Client: The target is an AMP-binding enzyme C-terminal domain-containing protein from Gammaproteobacteria, with this sequence: MAIWPTATLPASSTAGRNSEWLRVDGENLACVQIEQALARHPLVSVAAVYGVPDPLAGDRVMATLELRPGAHLDMEDFRRFLAAQPDFSRKWLPAFVRISAGIALTHSNKVLKKPLVAEAWNCTEPVWWRAGREESYSVLQAADAAALNQALAARGQTRPVSRGT

The starting design is a 90-residue minibinder: PNSGYSQEEVRRRLEELKRRVAKEVAKELEKRGRKEVAEKLRELMKAGGKSLTQIFAELQRELRRKGDEEGLEELEEIFDEAWDENYYIN

In silico complex, binder last:
């Protein structure tokens, strides 16, 4: 059994948007497009985008960013920068942004995402989050993480035993 | 069946996973003659406070400093295998 419910599969090859409910959850193209958009920011050195469980249902977009040495990212500036990108969808704006001192890259330049996905917001590095789609980013506090974990536990109690039955 | 866990259980499982993966990676590094890197990994685990991602990145920096391209490829392979063996069973 995984650390978390396996609702957040790695950038899934699920048949895209069949039934229109998997727009950012598991769509390969969406992750790559979002990563490319985030990496355009002058202070971002590497961006990794992946899905994490939503407390209610499905998944949310999370990003981990490695910044250039000595950089400090202002989250309001970050949001404005992305909104100014001609091709950036509002749905792509990460619900969670983790700021990491270093993101490991494979020799083939893929980000090592498996540990990031498993951790979600349960990590020691700073995480900024939006409690709702229209809210500003704020630093995820211990109480916020606890509430998220508790909400996911309640969601798990109502889910089917097996997804693939 | 409950597929969600309390915050306490989530934290416990993440630490258990980290420990198991790190143990397997260190063991395999030694088998391949990379004792210094394995010792560094164990040192980082003993010190605590770092995620697997941070530990992996530190090991990569050590290998890059030495110019050890073969070691970088081996570390990646070893880590990926250790992760897959331990994540889906827990």
């Amino acid at each position: 059994m995984a650390i978390w419910p396996t609702a957040t599969l790695p950038a899934s090859s699920t048949a895209g948007r069949n039934s229109e409910w998997l727009r950012v959850d598991g769509e390969n193209l969406a992750c790559v497009q979002i990563e490319q958009a985030l990496a355009r920011h002058p202070l971002v050195s590497v961006a990794a985008v992946y899905g994490v469980p939503d407390p209610l249902a499905g998944d949310r977009v999370m990003a981990t960013l490695e910044l250039r040495p000595g950089a400090h990212l202002d989250m309001e500036d970050f949001r404005r920068f992305l909104a100014a990108q001609p091709d950036f969808s509002r749905k792509w704006l990460p619900a969670f942004v983790r700021i990491s001192a270093g993101i490991a890259l494979t020799h083939s330049n893929k980000v090592l995402k498996k540990p990031l996905v498993a951790e979600a917001w349960n990590c020691t590095e700073p995480v900024w989050w939006r409690a709702g789609r229209e809210e500003s980013y704020s630093v995820l506090q211990a109480a916020d993480a606890a509430a998220l974990n508790q909400a996911l536990a309640a969601r798990g109690q109502t889910r089917p035993v097996s997804r693939g039955t | 069946p409950n597929s969600g866990y309390s915050q306490e259980e989530v934290r416990r499982r993440l630490e258990e996973l980290k420990r198991r993966v790190a143990k397997e990676v260190a063991k395999e590094l030694e088998k391949r003659g990379r004792k210094e890197v394995a010792e560094k990994l164990r040192e980082l685990m003993k010190a605590g406070g770092k995620s697997l991602t941070q530990i992996f990145a530190e090991l990569q920096r050590e290998l890059r400093r030495k110019g050890d391209e073969e070691g970088l490829e081996e570390l990646e392979e070893i880590f990926d295998e250790a992760w897959d063996e331990n994540y889906y069973i827990n």

How does it sit on the target?

Consultant: Every structure and binding outcome here comes from computation, not experiment. On binder helix 3, L52, T53 and F56 cover the target's A104, L112, P115 and L116, while Q54 and Q60 form hydrogen bonds. Helix 4 sets F79 and W83 against target P115, and its D80 and D84 form salt bridges with target K114. Helix 1 meets the target's I3, W4, E119 and N122.

Client: What does S3→G do, in the binder's opening loop?

Consultant: Predicted affinity is essentially unchanged. Serine has no stable target contact, and glycine only grazes target Q150, A153 and Q157, so little seems at stake. The starting design remains the running best.

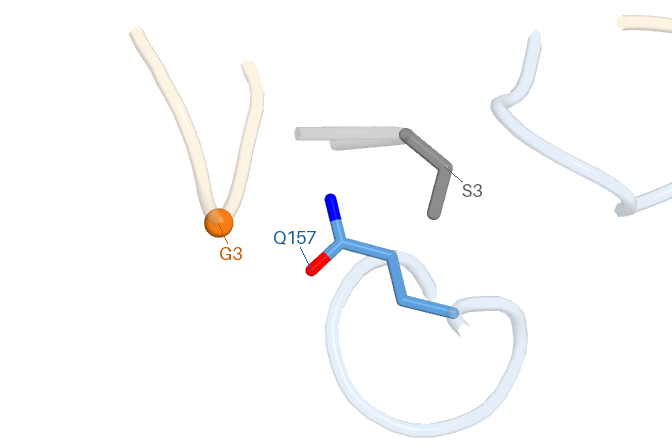
S3→G near target Q157, with the old binder overlaid on the new pose, the old side chain gray, the new residue orange and the target's residues blue. In every panel, a dashed line is a polar contact in that particular model; the description keeps to bonds found in a majority of the models.

Client: And T53→Y + Q60→M, on helix 3?

Consultant: The pair is predicted to bind far more tightly and becomes the running best. Where threonine met only target L116, tyrosine spans I103, A104, P115 and L116, hydrogen bonds to the A104 backbone, and uses its own backbone to bond with target E119. Methionine gives up glutamine's hydrogen bond to the target's L105 backbone and lightly brushes that area. The pose also shifts. More nonpolar surface plausibly suits this hydrophobic patch, but neither change can take the credit alone.

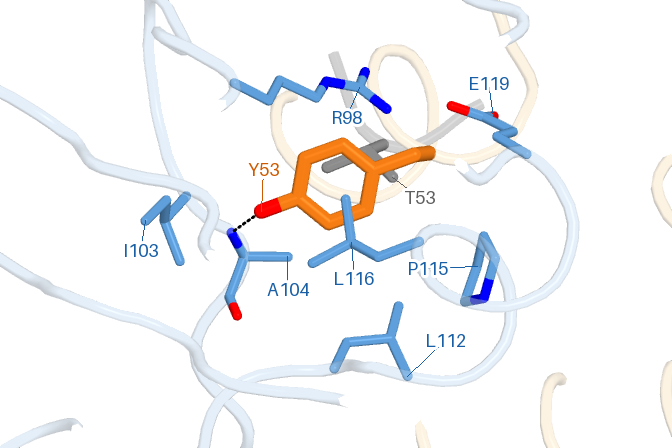
T53→Y among target I103, A104, P115, L116 and E119.

Client: With those carried forward, how does A57→K fare on the same helix?

Consultant: Predicted affinity is much lower. Alanine rests against target A104, and lysine keeps that contact while reaching G102. A long, charged side chain may be hard to accommodate where a methyl group fits.

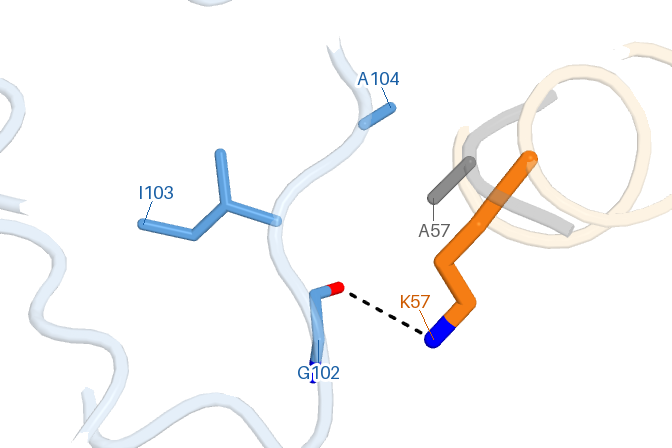
A57→K beside target G102, I103 and A104.

Client: What about Y53→G?

Consultant: It is predicted to bind about equally well, so Y53 stays. Glycine retains only faint contact with target A104 and P115, but the pose shifts, and binder M60 and E76 gain contacts with target H107, which may compensate. The ring therefore looks dispensable, and the earlier gain could owe something to M60 or to removing threonine.

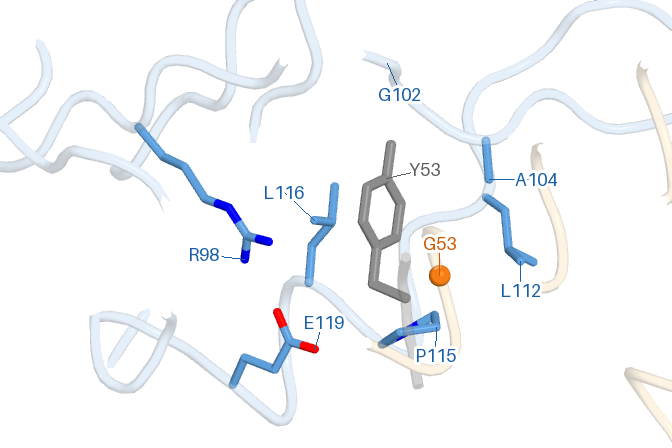
Y53→G with target A104, P115, L116 and E119.

Client: What happens with N86→M, late in helix 4?

Consultant: The calculation strongly disfavors it. Both residues merely skim target M1. Elsewhere, binder S51 loses its hydrogen bond to target E119 while other contacts form, so the contacts don't explain a drop this large.

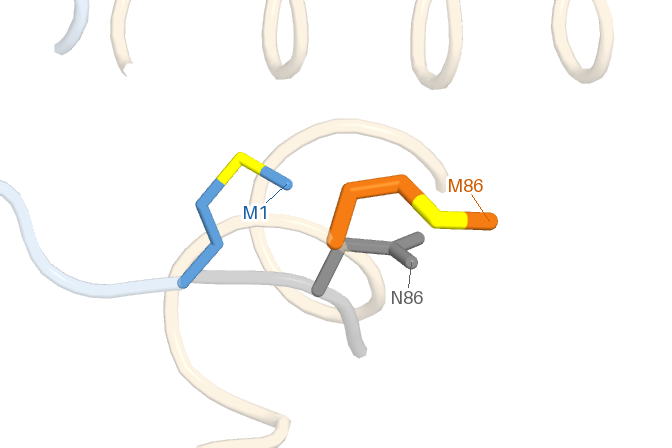
N86→M next to target M1.

Client: And L14→Y + R64→T, on helices 1 and 3?

Consultant: Together they are predicted to weaken binding greatly. Leucine lies against target I3 and E119, whereas tyrosine hydrogen bonds to E119 but leaves I3. Arginine bonds to target N109 and the T106 backbone, and the much shorter threonine makes no lasting contact. Either the lost nonpolar contact or the lost polar reach could be responsible.

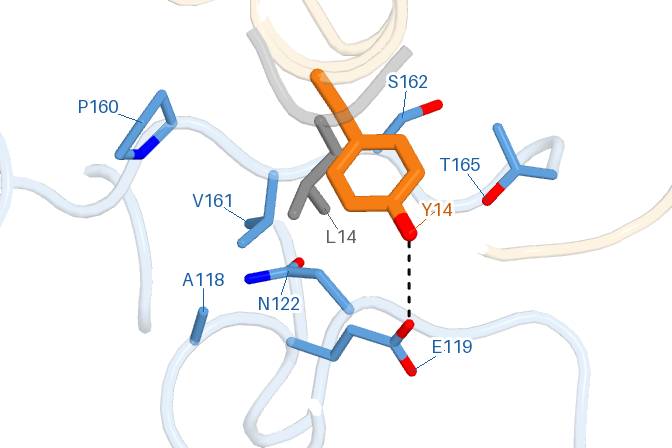
L14→Y near target A118, E119 and N122.

Client: How about Y87→S, at the end of helix 4?

Consultant: That is predicted to bind worse. The ring leans on target A2 and I3, while serine only brushes T8. Serine is probably too small to cover the target's nonpolar N-terminal stretch.

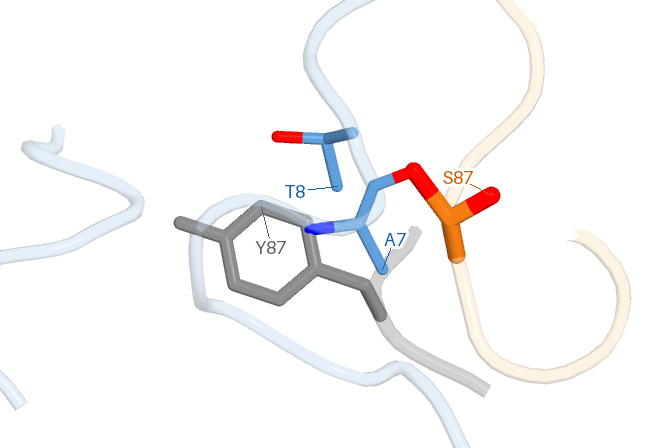
Y87→S near target A7 and T8, with the old binder overlaid on the new pose.

Client: On either side of that position, what does D84→T + Y88→F give?

Consultant: Predicted affinity is lower. Neutral threonine cannot keep aspartate's salt bridge with target K114. Phenylalanine lacks tyrosine's hydroxyl, loses the hydrogen bond to target T14, and lies against T6 and R163 instead. Each change removes a polar interaction, and this trial cannot separate their costs.

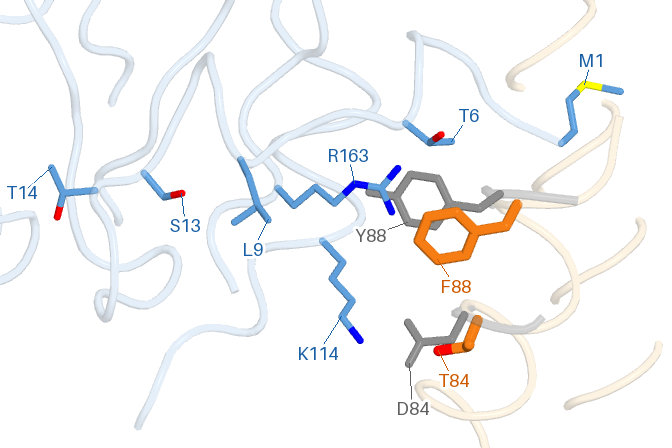
D84→T + Y88→F with target T6, T14, K114 and R163.

Client: Back in the opening loop, what about Y5→W?

Consultant: It is predicted to bind more weakly. Tryptophan keeps tyrosine's contacts with target P5 and A153 and adds W4. Those contacts don't account for the decline, but they show that touching more of the target need not help.

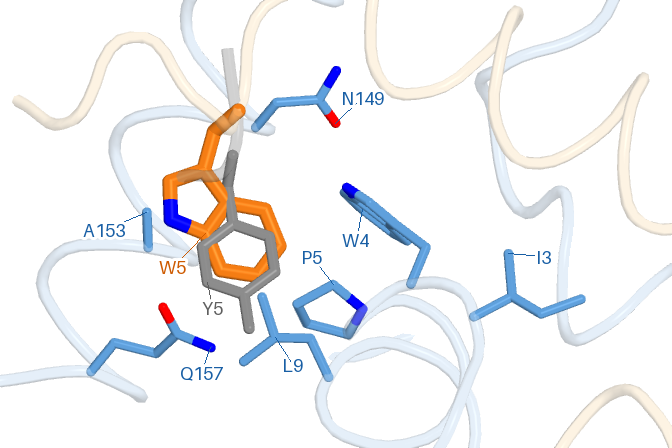
Y5→W beside target W4, P5 and A153.

Client: And R13→L, on helix 1?

Consultant: This is disfavored by the calculation. Arginine lies along target M1, and leucine meets both M1 and I3. However, binder Y87 loses target I3 and binder Y5 loses target A153, so the local gain may come at the expense of other contacts.

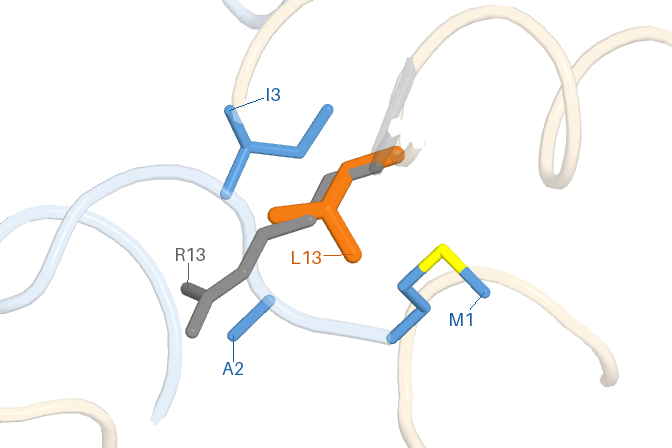
R13→L with target M1, A2 and I3.

Client: What does R13→F + D80→K do, across helices 1 and 4?

Consultant: It is predicted to weaken binding. Phenylalanine trades target M1 for W4. Lysine touches target L112, but the salt bridge to K114 is gone. Placing a positive charge near that target lysine is a plausible cost, though binder L14 and S51 also lose contacts, and neither change is isolated.

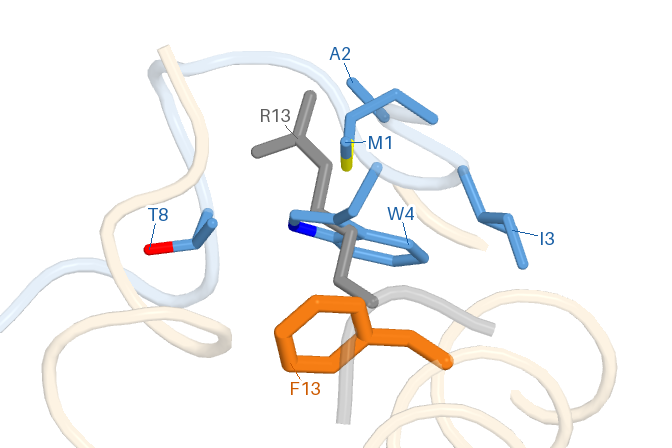
R13→F near target M1, I3 and W4.

Client: And D80→W by itself?

Consultant: Predicted affinity is far lower. Tryptophan lies against target L112 and K114 but cannot pair with the lysine's charge. Both replacements of binder D80 break that salt bridge, which suggests the negative charge matters more here than added surface.

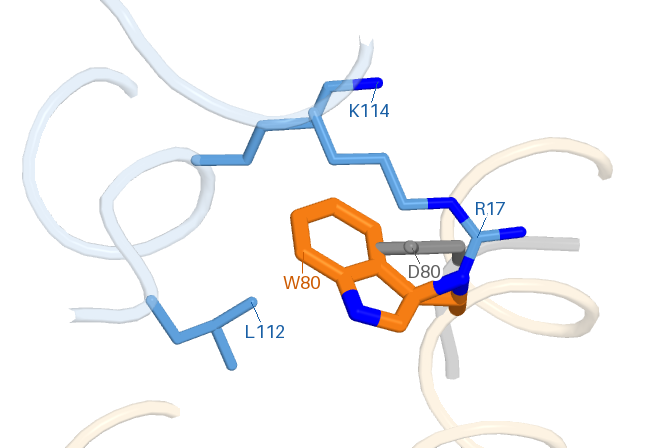
D80→W beside target R17, L112 and K114.

Client: Earlier on helix 4, how does L72→I fare?

Consultant: Predicted binding is about the same, and leucine stays. Both isomers rest against target H107, so this contact seems tolerant of where the side chain branches.

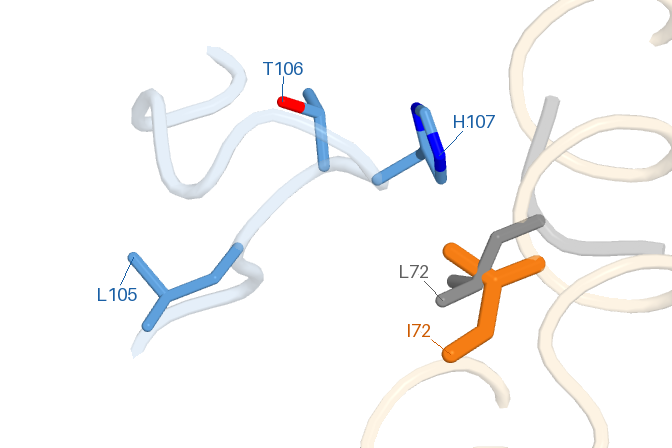
L72→I with target L105, T106 and H107.

Client: What about E73→T + W83→Y, on that helix too?

Consultant: The pair is predicted to bind far worse. Threonine hardly reaches target H107, which glutamate lay against. Tyrosine keeps tryptophan's contacts with target K114 and P115 but misses A118. Both side chains shrink, so reduced coverage is a likely cause, with each one's share unknown.

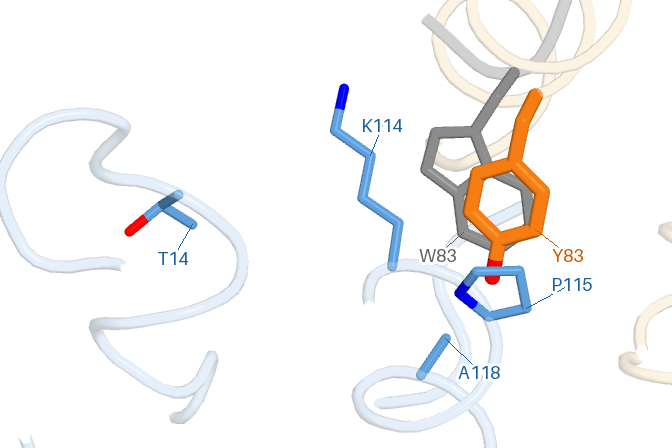
W83→Y near target K114, P115 and A118.

Client: And Q54→N, on helix 3?

Consultant: Predicted affinity is higher, and N54 joins Y53 and M60 in the running best. Before this change, glutamine simply leans on target E125, whereas asparagine hydrogen bonds to both R98 and E125. An amide can donate and accept hydrogen bonds, and the shorter side chain appears to position it better for these oppositely charged partners. The backbone of binder L52 also gains a bond to target E119.

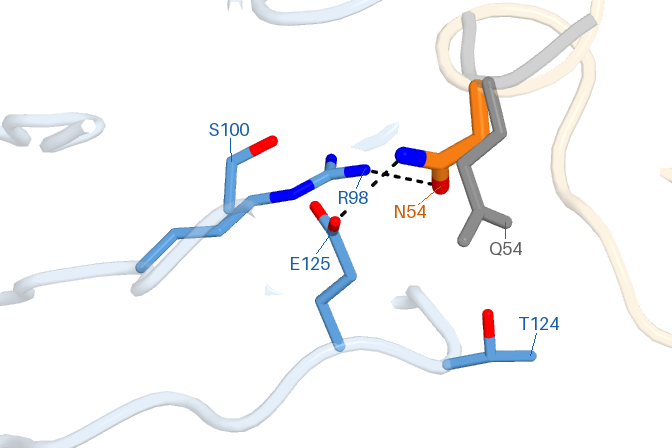
Q54→N among target R98, S100, T124 and E125.

Client: On that design, what does E76→Q do in helix 4?

Consultant: The calculation has no clear preference, so E76 stays. Glutamine still rests on target T106 but loses the hydrogen bond to the H107 backbone. Neither that bond nor the charge seems decisive.

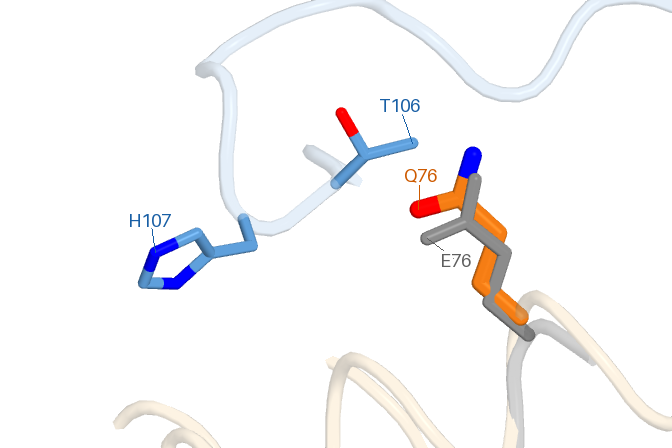
E76→Q beside target T106 and H107.

Client: And V10→A + M60→Q, on helices 1 and 3?

Consultant: That combination is predicted to bind much more weakly. Valine contacts target N122 and N149, while alanine only grazes N149. Glutamine exchanges methionine's contacts with target T106 and L112 for A104 and a hydrogen bond to the L105 backbone. The pose shifts, and binder R61 loses its salt bridge with target E66. This fits a useful role for methionine, but losing valine could also be responsible.

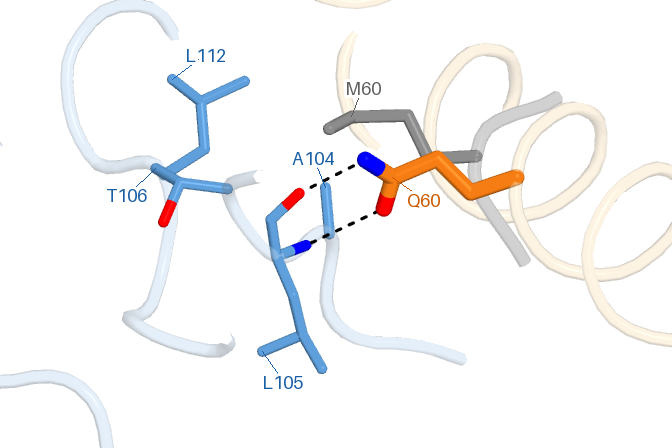
M60→Q with target A104, L105, T106 and L112.

Client: Which design is best overall?

Consultant: The one carrying T53→Y + Q54→N + Q60→M. It has a confidently modelled interface and is predicted to bind far better than the start. Its sequence is: PNSGYSQEEVRRRLEELKRRVAKEVAKELEKRGRKEVAEKLRELMKAGGKSLYNIFAELMRELRRKGDEEGLEELEEIFDEAWDENYYIN

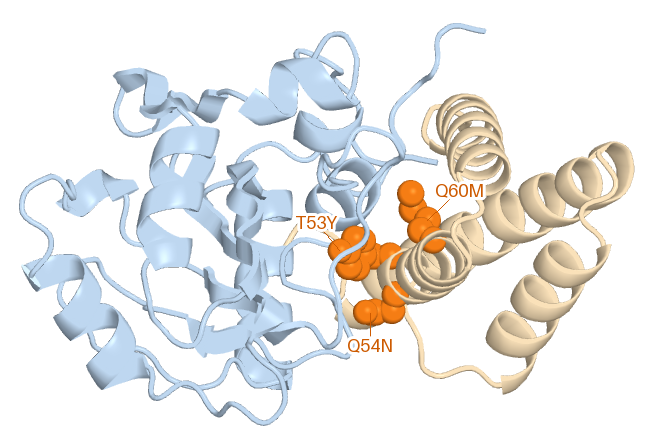
The whole final complex, with the target pale blue, the binder pale orange and the side chains that differ from the start as orange spheres.

Client: So what does this target want from a binder?

Consultant: The predictions favor an interface carried by binder helices 3 and 4. On helix 3, they favor a short amide at 54 for target R98 and E125, and a small side chain at 57. Methionine at 60 and a long hydrogen-bond donor at 64 look useful, though that evidence comes from paired changes. Position 53 accepts tyrosine or glycine.

On helix 4, they favor an acid at 80, and probably 84, facing target K114, along with an aromatic ring at 87 and probably tryptophan at 83. Conservative swaps at 72 and 76 are tolerated. Elsewhere on the binder, they support keeping Y5, R13 and N86, and less certainly V10 and L14.

They argue against lysine at 57, against giving up the charge pairing with target K114, and against assuming that a bigger hydrophobic side chain helps just because it touches more of the target.